# Fitting a nanobody to Lgg-1

The surface of Lgg-1 that this nanobody covers spans the exposed edge of a β-sheet, a neighbouring helix and nearby loops. It mixes hydrophobic side chains with charged ones.

Target sequence: MKWVYKEENNFEKRKAEGDKIRRKYPDRIPVIVEKAPKSRLRDLDKKKYLVPSDLTVGQFYFLIRKRIHLRPEDALFFFVNNVIPQTMTTMGQLYQDHHEEDLFLYIAYSDESVYGA

Starting nanobody: EVQLVESGGGVVQPGGSLRLSCAASGFTFSELILYWYRQAAGIERELIAAIPDYGTTFYVDSVKGRFTISRDNSENTMYLQMNSLRAEDTGLYYCATVILDPDIHADRYWGQGTLVTVSS

Computed backbone of the complex, before any changes:
Amino acid sequence: MKWVYKEENNFEKRKAEGDKIRRKYPDRIPVIVEKAPKSRLRDLDKKKYLVPSDLTVGQFYFLIRKRIHLRPEDALFFFVNNVIPQTMTTMGQLYQDHHEEDLFLYIAYSDESVYGA
Amino acid sequence: EVQLVESGGGVVQPGGSLRLSCAASGFTFSELILYWYRQAAGIERELIAAIPDYGTTFYVDSVKGRFTISRDNSENTMYLQMNSLRAEDTGLYYCATVILDPDIHADRYWGQGTLVTVSS
Repeated sequence: MKWVYKEENNFEKRKAEGDKIRRKYPDRIPVIVEKAPKSRLRDLDKKKYLVPSDLTVGQFYFLIRKRIHLRPEDALFFFVNNVIPQTMTTMGQLYQDHHEEDLFLYIAYSDESVYGA
Repeated sequence: EVQLVESGGGVVQPGGSLRLSCAASGFTFSELILYWYRQAAGIERELIAAIPDYGTTFYVDSVKGRFTISRDNSENTMYLQMNSLRAEDTGLYYCATVILDPDIHADRYWGQGTLVTVSS
């Protein structure tokens, strides 16, 4: 995945921002959300989100669907490290297991169930 | 400014039914994604059902087929119809919503809870 956030912000800048967020908002999870490269879905207007640690993947899924204006019949899939996370997993659990060294959790979204499509 | 208020909790025998309500104020109700949670003594709150502003409702396996979430946008109220109640359904029931602030924050709002006790 080529993350626009990483292309626009070098590691030192991302790590400094991640450190600052984690100190200032210790009960929130900093998440970068970007469209998978070949997905036909609408891009999000914002890439960086702060979410409650106990927010589930399923709850975040509803928020993203609403923000990209998906119809009920439209498919949406999340990918964390190329794997679709379980609906009942919390953002805190995902963060603990998958945050990067810059202290962000990276989530890709697509209209297809196979990463990279 | 924003408020969620649950009602309809009570004591019921196993096999019985209850209907919970969640009234919302200070929101544009028709745009809300709404949730029911429950909390038994000594455990964390668990999500049990969700109803989006439009589209498919969600239920956890333990309540699927027994509970029905619904909403009435004209009354700014969400409901939980609970049928075939069991002792393990006893707990404090909360309604909730999560709103994505335009500036990057997702904020959760909770009601106060309504108690459901299933006992003989």

All structures here are modelled, and the effects on binding are computed estimates that have not been tested experimentally. Residues are numbered sequentially along each chain, without an antibody numbering scheme. Target residues are labelled as such, and all others belong to the binder. Each round starts from the best design so far and is compared with it, and only improvements are carried forward.

## Round 1

Q: Is Phe58Val+His105Glu a gain or a loss for predicted binding?

A: Seemingly a loss. Phe58 in CDR2 rests against target Met88, and His105 in CDR3 against target Tyr25 and Leu50. The variant cannot be placed reliably on the target. Losing either ring could cost packing, but the two effects cannot be separated.

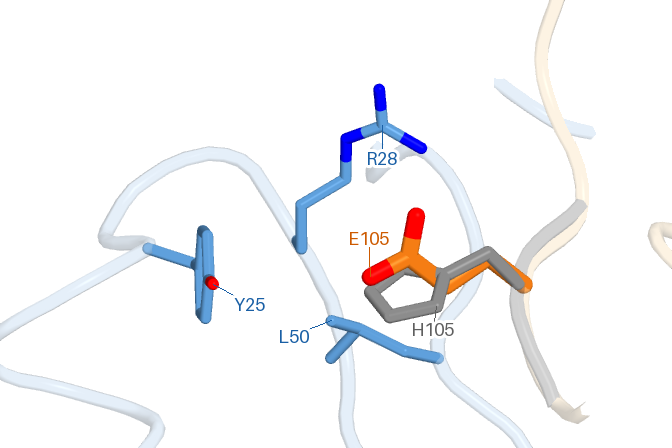
His105Glu, with the old side chain in gray, the new one in orange, and target Tyr25, Arg28 and Leu50 in blue. Throughout, dashed lines are the polar contacts of just the one model drawn; some don't hold up in repeat predictions, and the text doesn't count them.

## Round 2

Q: Is Leu100Ile good or bad news for modelled binding?

A: Bad news: predicted binding suffers. Leu100 in CDR3 lies against target Tyr49 and Arg67. Isoleucine is similarly hydrophobic but branches closer to the backbone, so shape may matter here, although the variant's own contacts are uncertain.

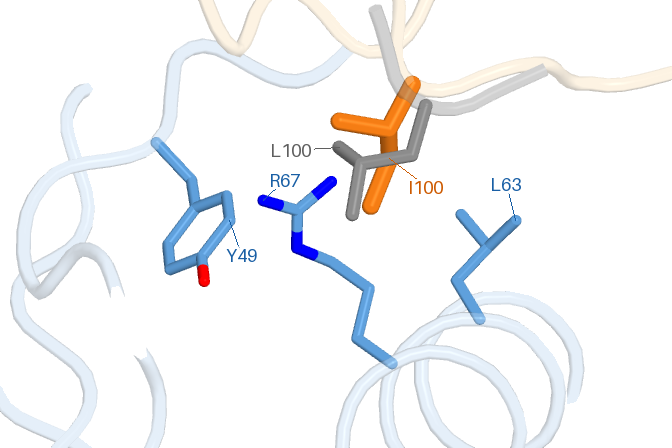
Leu100Ile beside target Tyr49, Leu63 and Arg67.

## Round 3

Q: Does Tyr35Val give better predicted affinity than the best design so far?

A: No, computed affinity is poorer. Tyr35 in CDR1 leans on Gln59 in the target helix. No dependable binding position emerges with valine, which may be too short to replace the ring.

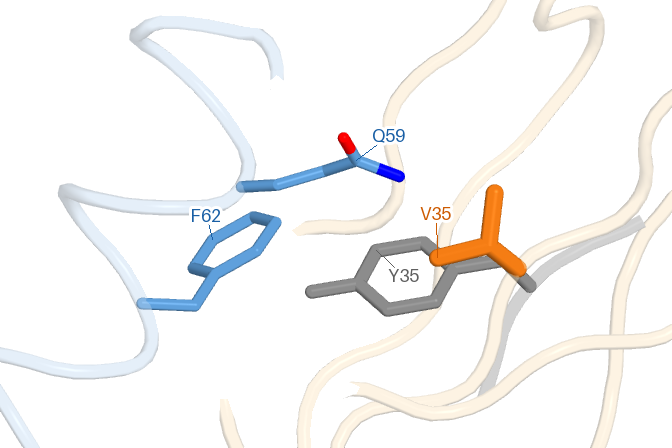
Tyr35Val with target Gln59 and Phe62.

## Round 4

Q: What effect does Tyr35Arg+Val98Leu have on modelled affinity?

A: Predicted affinity decreases. The pair removes the ring beside target Gln59 and enlarges Val98, a CDR3 residue touching target Leu55 and Leu63. The resulting complex is too uncertain to interpret, and either replacement could be responsible.

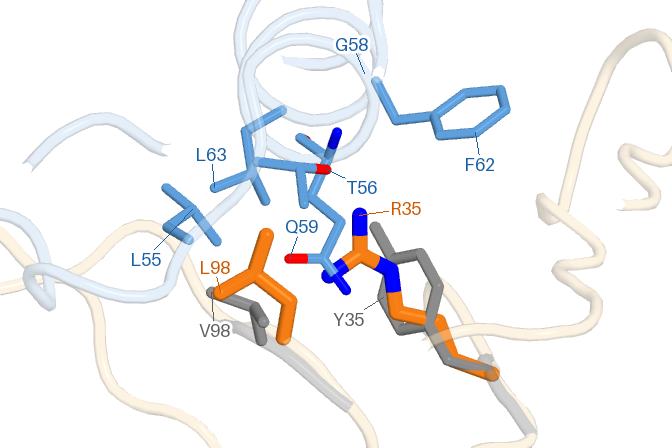
Tyr35Arg+Val98Leu laid onto the earlier design's pose, with target Leu55, Gln59, Phe62 and Leu63.

## Round 5

Q: How does predicted binding shift, if at all, with Tyr35Thr?

A: It shifts downward in the model. Threonine retains a hydroxyl but has roughly valine's shape, and it too leaves the binder without a reliable placement. This suggests that the contact with target Gln59 needs tyrosine's reach or flat ring.

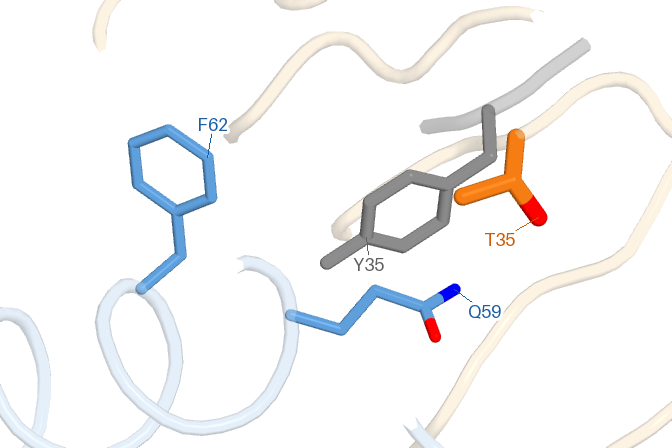
Tyr35Thr with target Gln59 and Phe62.

## Round 6

Q: Would you call Arg108Phe a gain or a loss for modelled binding?

A: A large predicted gain, and it is carried forward. Arg108 in CDR3 forms a salt bridge with target Asp54 and a hydrogen bond with target Gln59. Phenylalanine gives up those bonds but lies against both residues and also reaches target Pro52 and Leu55. In this design, the added hydrophobic contact plausibly outweighs the lost bonds. In the framework, Leu47 moves from target Gln59 to target Met88, which Val60 no longer touches.

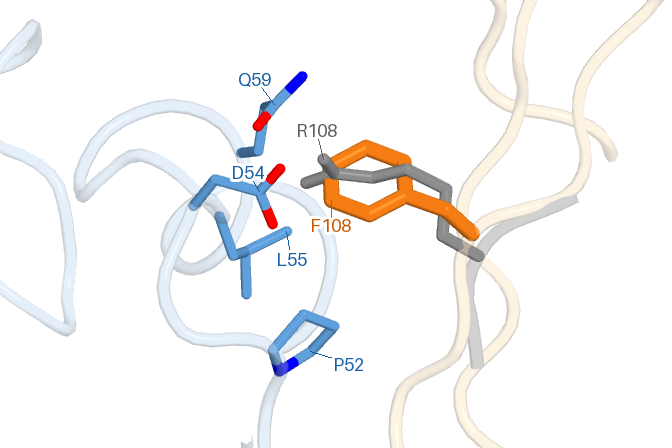
Arg108Phe among target Pro52, Asp54, Leu55 and Gln59.

## Round 7

Q: Does Ala106Phe improve on the predicted affinity of the best design so far?

A: No, poorer affinity is expected. Ala106 in CDR3 makes a backbone hydrogen bond with target Leu50 and touches target Val51. Phenylalanine keeps both and adds target Tyr49, Phe60 and Leu63. Among other shifts, Ile104 loses contact with target Lys46 and Tyr49, so accommodating the ring may disturb the loop.

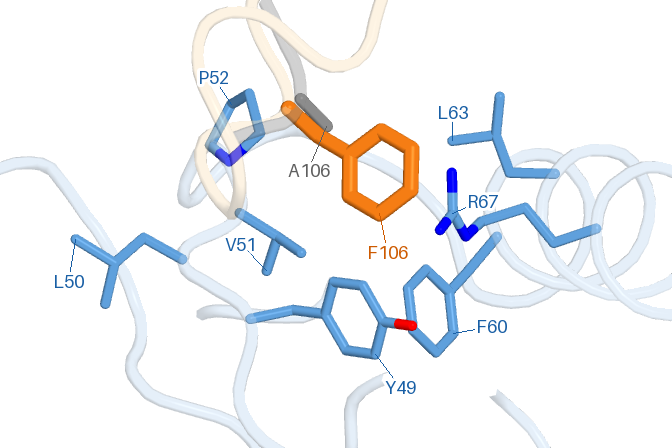
Ala106Phe with target Tyr49, Leu50, Val51, Phe60 and Leu63.

## Round 8

Q: What does Ala106Met do to computed affinity?

A: Modelled affinity decreases. Flexible methionine reaches the same hydrophobic target residues as phenylalanine, but Leu47 and Phe58 both lose target Met88. Extra bulk here may be paid for elsewhere in the interface.

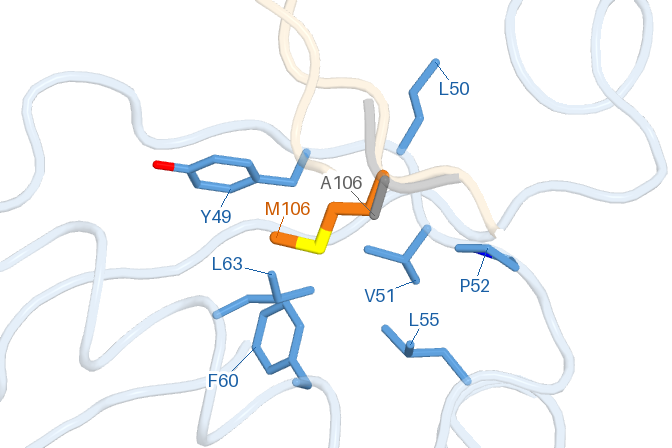
Ala106Met with target Tyr49, Leu50, Val51, Phe60 and Leu63.

## Round 9

Q: Which way, if either, does Phe108Leu move predicted binding?

A: Sharply downward in the model. Phe108 spans target Pro52, Asp54, Leu55 and Gln59, whereas leucine yields no trustworthy complex. Hydrophobicity alone seems insufficient: leucine offers neither phenylalanine's broad face nor arginine's polar bonds.

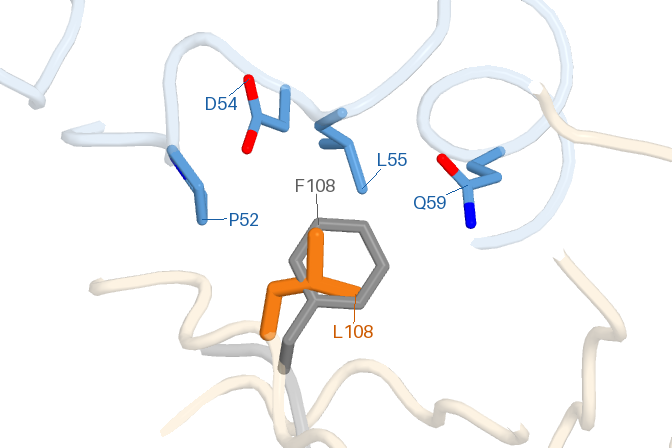
Phe108Leu among target Pro52, Asp54, Leu55 and Gln59.

## Round 10

Q: Is Val98Trp a gain or a loss for computed binding?

A: A large predicted loss. Val98 sits against target Leu55 and Leu63. Tryptophan is probably too big for that space, though its position cannot be modelled with confidence.

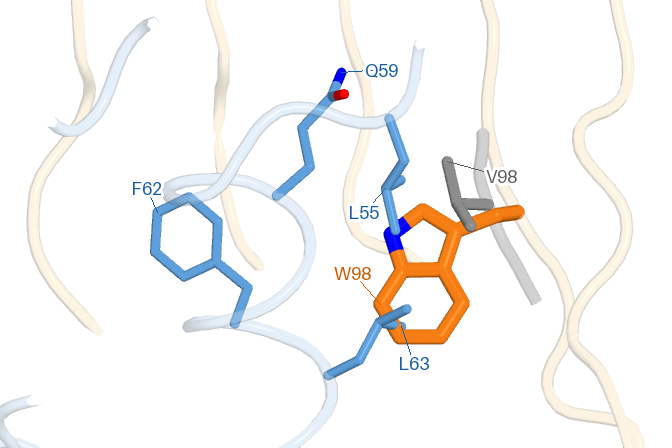
Val98Trp laid onto the earlier design's pose, with target Leu55, Gln59, Phe62 and Leu63.

## Round 11

Q: Is Glu31Lys+Ile33Asp good or bad news for modelled binding?

A: Good news: predicted binding rises, and both CDR1 replacements are kept. Asp33 preserves isoleucine's contact with target Phe62 and adds a salt bridge to target Lys66. Position 31 loses its backbone hydrogen bond to that lysine and now only grazes it. Elsewhere, the Ala106 backbone gains a hydrogen bond to target Arg28, while Tyr54 loses one to the backbone of target Leu70. The new charge pair is an attractive explanation, but this round alone cannot assign credit.

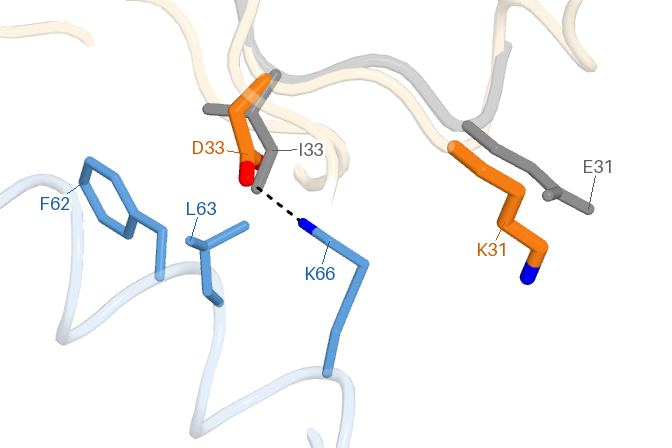
Glu31Lys+Ile33Asp with target Phe62, Leu63 and Lys66.

## Round 12

Q: Does Asp53Trp+Leu100Gln give better predicted affinity than the best design so far?

A: No, computed affinity is far poorer. In CDR2, Trp53 still touches target Lys66 but cannot make aspartate's salt bridge. Polar Gln100 stays on target Tyr49 but exchanges target Leu63 for Arg67, and Ala106 loses target Val51. A charge pair and hydrophobic contacts disappear together, so either loss could matter.

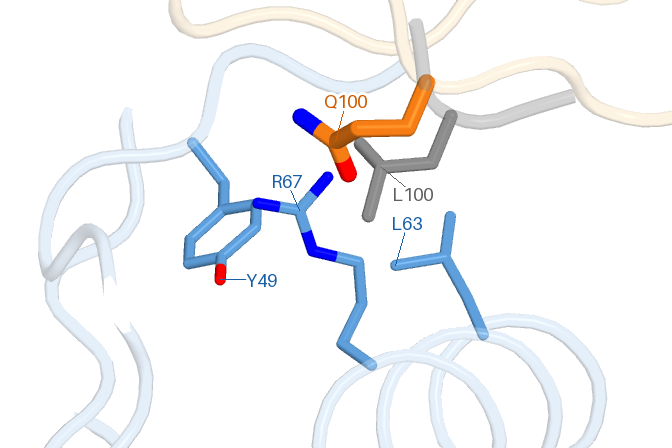
Leu100Gln beside target Tyr49, Leu63 and Arg67.

## Round 13

Q: How does Ala106Trp affect modelled affinity?

A: Predicted affinity decreases. Tryptophan adds contacts with target Tyr49, Leu63, Ile64 and Arg67, and Tyr54 gains contacts too. However, the backbone bond to target Arg28 disappears, and Leu100 loses target Tyr49 and Leu63. The large ring seems to compete with its own loop for the same surface.

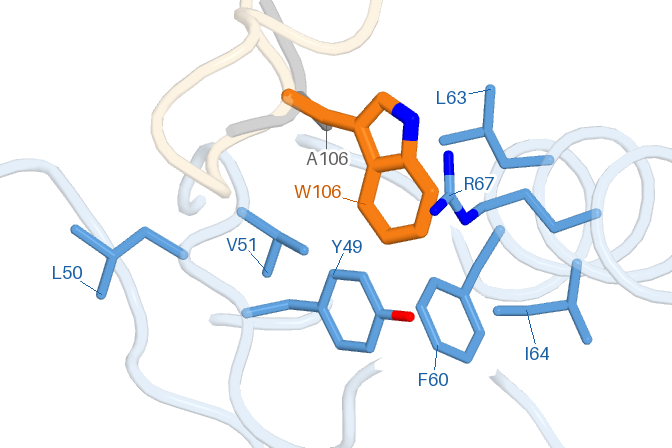
Ala106Trp with target Tyr49, Val51, Leu63, Ile64 and Arg67.

## Round 14

Q: How does computed binding shift, if at all, with Lys31Glu?

A: No clear shift is predicted, so Lys31 stays. Restoring glutamate recovers the backbone hydrogen bond to target Lys66 without evident benefit. Since either charge serves at position 31, Ile33Asp is the likely source of the gain in round 11.

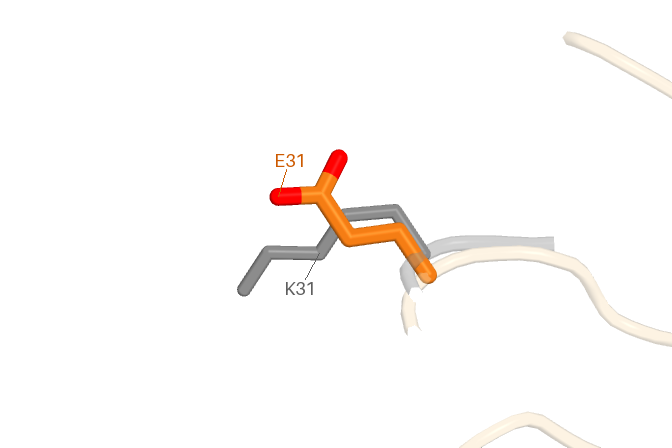
Lys31Glu, with no target residue near enough to be drawn.

## Round 15

Q: Would you call Phe108Arg a gain or a loss for modelled binding?

A: Seemingly neither: the prediction is a wash, and Phe108 stays. Arginine gives up target Pro52 and Leu55 but recovers its bonds to target Asp54 and Gln59. These contacts do not explain the contrast with round 6. Perhaps the interface depends less on position 108 once Asp33 is present.

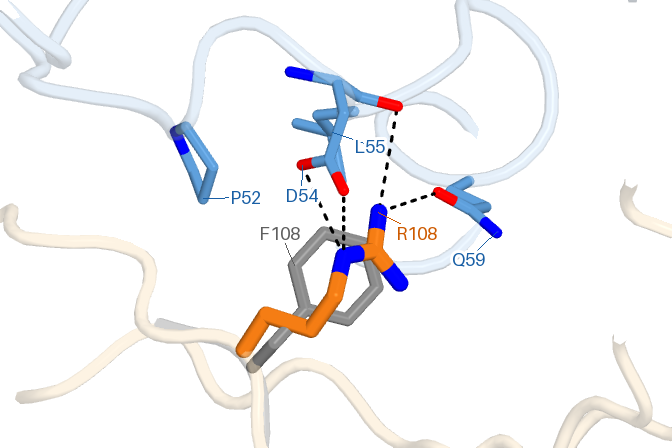
Phe108Arg among target Pro52, Asp54, Leu55 and Gln59.

## Round 16

Q: Is Ile104Gly good or bad news for computed binding?

A: Good news: predicted binding rises, and Gly104 is carried forward. Ile104 in CDR3 touches target Lys46, Lys48 and Tyr49. Glycine sheds those contacts and keeps only the backbone hydrogen bond with target Leu50, so the contacts do not explain the gain. Its flexibility may let the loop meet the target strand with less strain.

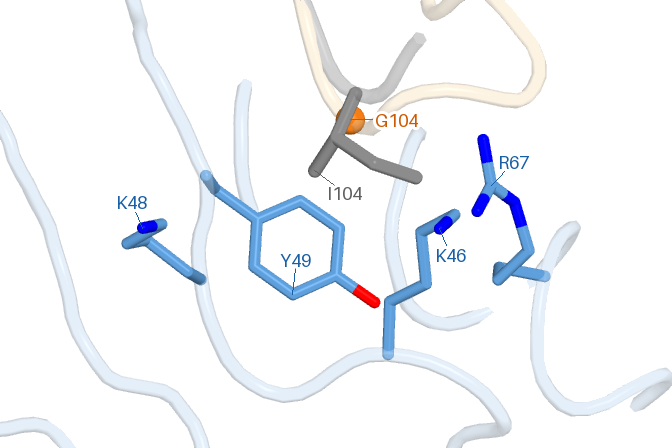
Ile104Gly with target Lys46, Lys48, Tyr49 and Arg67.

## Round 17

Q: Does Ala50Tyr+Asp107Trp improve on the predicted affinity of the best design so far?

A: No, modelled affinity is about equal, and the pair is not kept. Ala50 in CDR2 has no consistent target contact, while tyrosine reaches target Phe62. In CDR3, Trp107 rests against target Arg28 in place of aspartate's salt bridge. The effects may cancel, or both may be small.

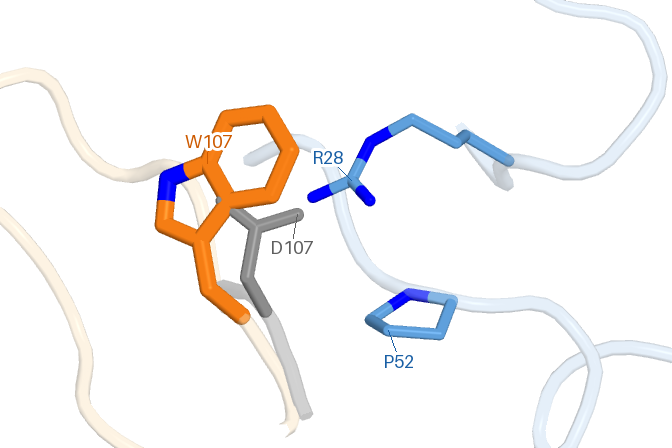
Asp107Trp beside target Arg28 and Pro52.

## Round 18

Q: With Gly104 in place, what effect does Phe108Arg have on computed affinity?

A: No discernible effect is predicted, so Phe108 remains. The ring's packing again gives way to a salt bridge with target Asp54 and a hydrogen bond with target Gln59, while Tyr54 loses a hydrogen bond to target Arg65. The two ways of engaging this patch appear comparable here.

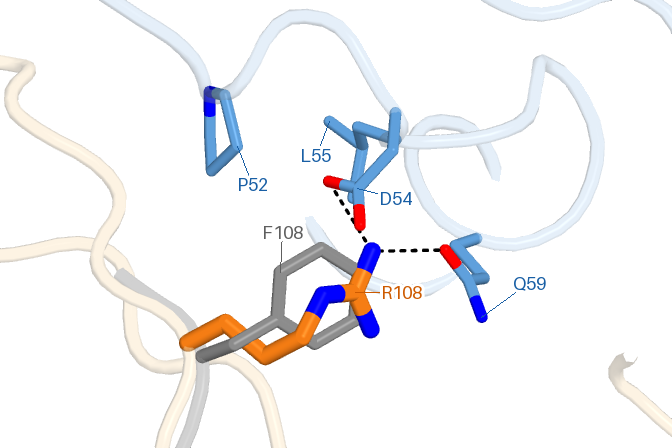
Phe108Arg with target Pro52, Asp54, Leu55 and Gln59.

## Round 19

Q: Which way, if either, does Pro102Arg+Phe108Arg move predicted binding?

A: It stays about level in the model, and neither replacement is kept. Pro102 in CDR3 only brushes target Lys46 and Arg67, whereas Arg102 bonds to the latter through its backbone. Arg108 regains its polar bonds and adds one to the backbone of target Asp54. The Lys31 backbone bonds to target Lys66, and Tyr54 trades its bond to target Arg65 for contact with target Phe62. Extra hydrogen bonds need not help, since they often replace bonds to water.

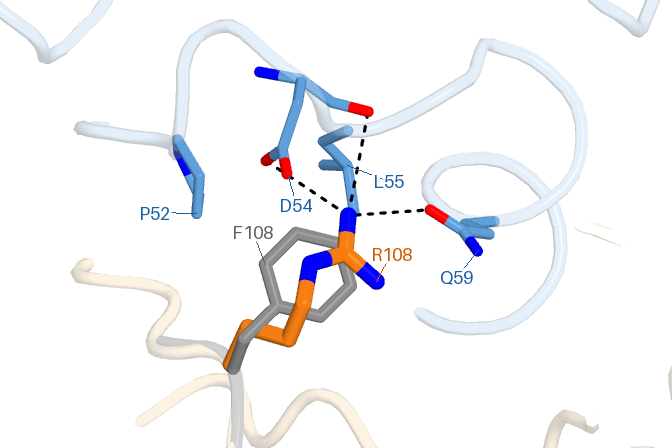
Phe108Arg beside target Pro52, Asp54, Leu55 and Gln59.

## The best design overall

The best of the series is the round 16 design, Glu31Lys+Ile33Asp+Ile104Gly+Arg108Phe. Its interface is modelled with confidence, and it is predicted to bind far better than the starting nanobody.

Final sequence: EVQLVESGGGVVQPGGSLRLSCAASGFTFSKLDLYWYRQAAGIERELIAAIPDYGTTFYVDSVKGRFTISRDNSENTMYLQMNSLRAEDTGLYYCATVILDPDGHADFYWGQGTLVTVSS

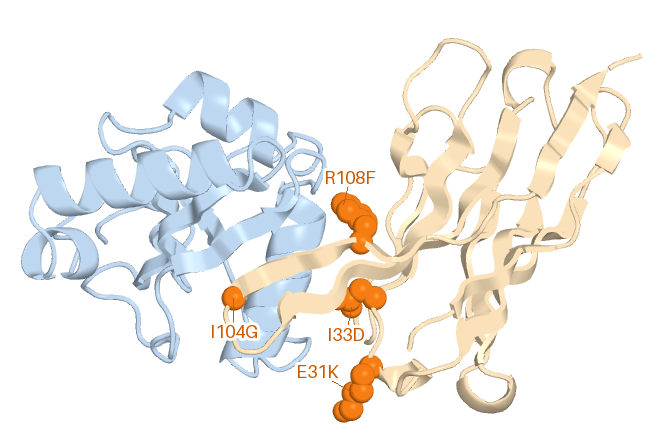
The whole final complex, with Lgg-1 in pale blue, the nanobody in pale orange, and the side chains that differ from the start as orange spheres.

## What Lgg-1 wants from a binder

Along the target strand, the predictions favor small residues, Gly104 and Ala106, whose backbones pair with target Leu50. Nearby, they favor compact hydrophobic side chains: Val98 against target Leu55 and Leu63, and Leu100 against target Tyr49, Leu63 and Arg67.

On the target helix, they favor the acidic Asp33 and Asp53 around target Lys66, although Asp53 is never varied alone, and the ring of Tyr35 against target Gln59. Position 108 is best served by phenylalanine, with arginine doing about as well in designs that carry Asp33. Position 31 accepts either charge.

The predictions argue against short branched residues at 35, tryptophan at 98, isoleucine at 100 and leucine at 108. They also argue against bulk at 106, where every larger side chain tried touches more of the target yet costs contacts elsewhere and lowers expected affinity.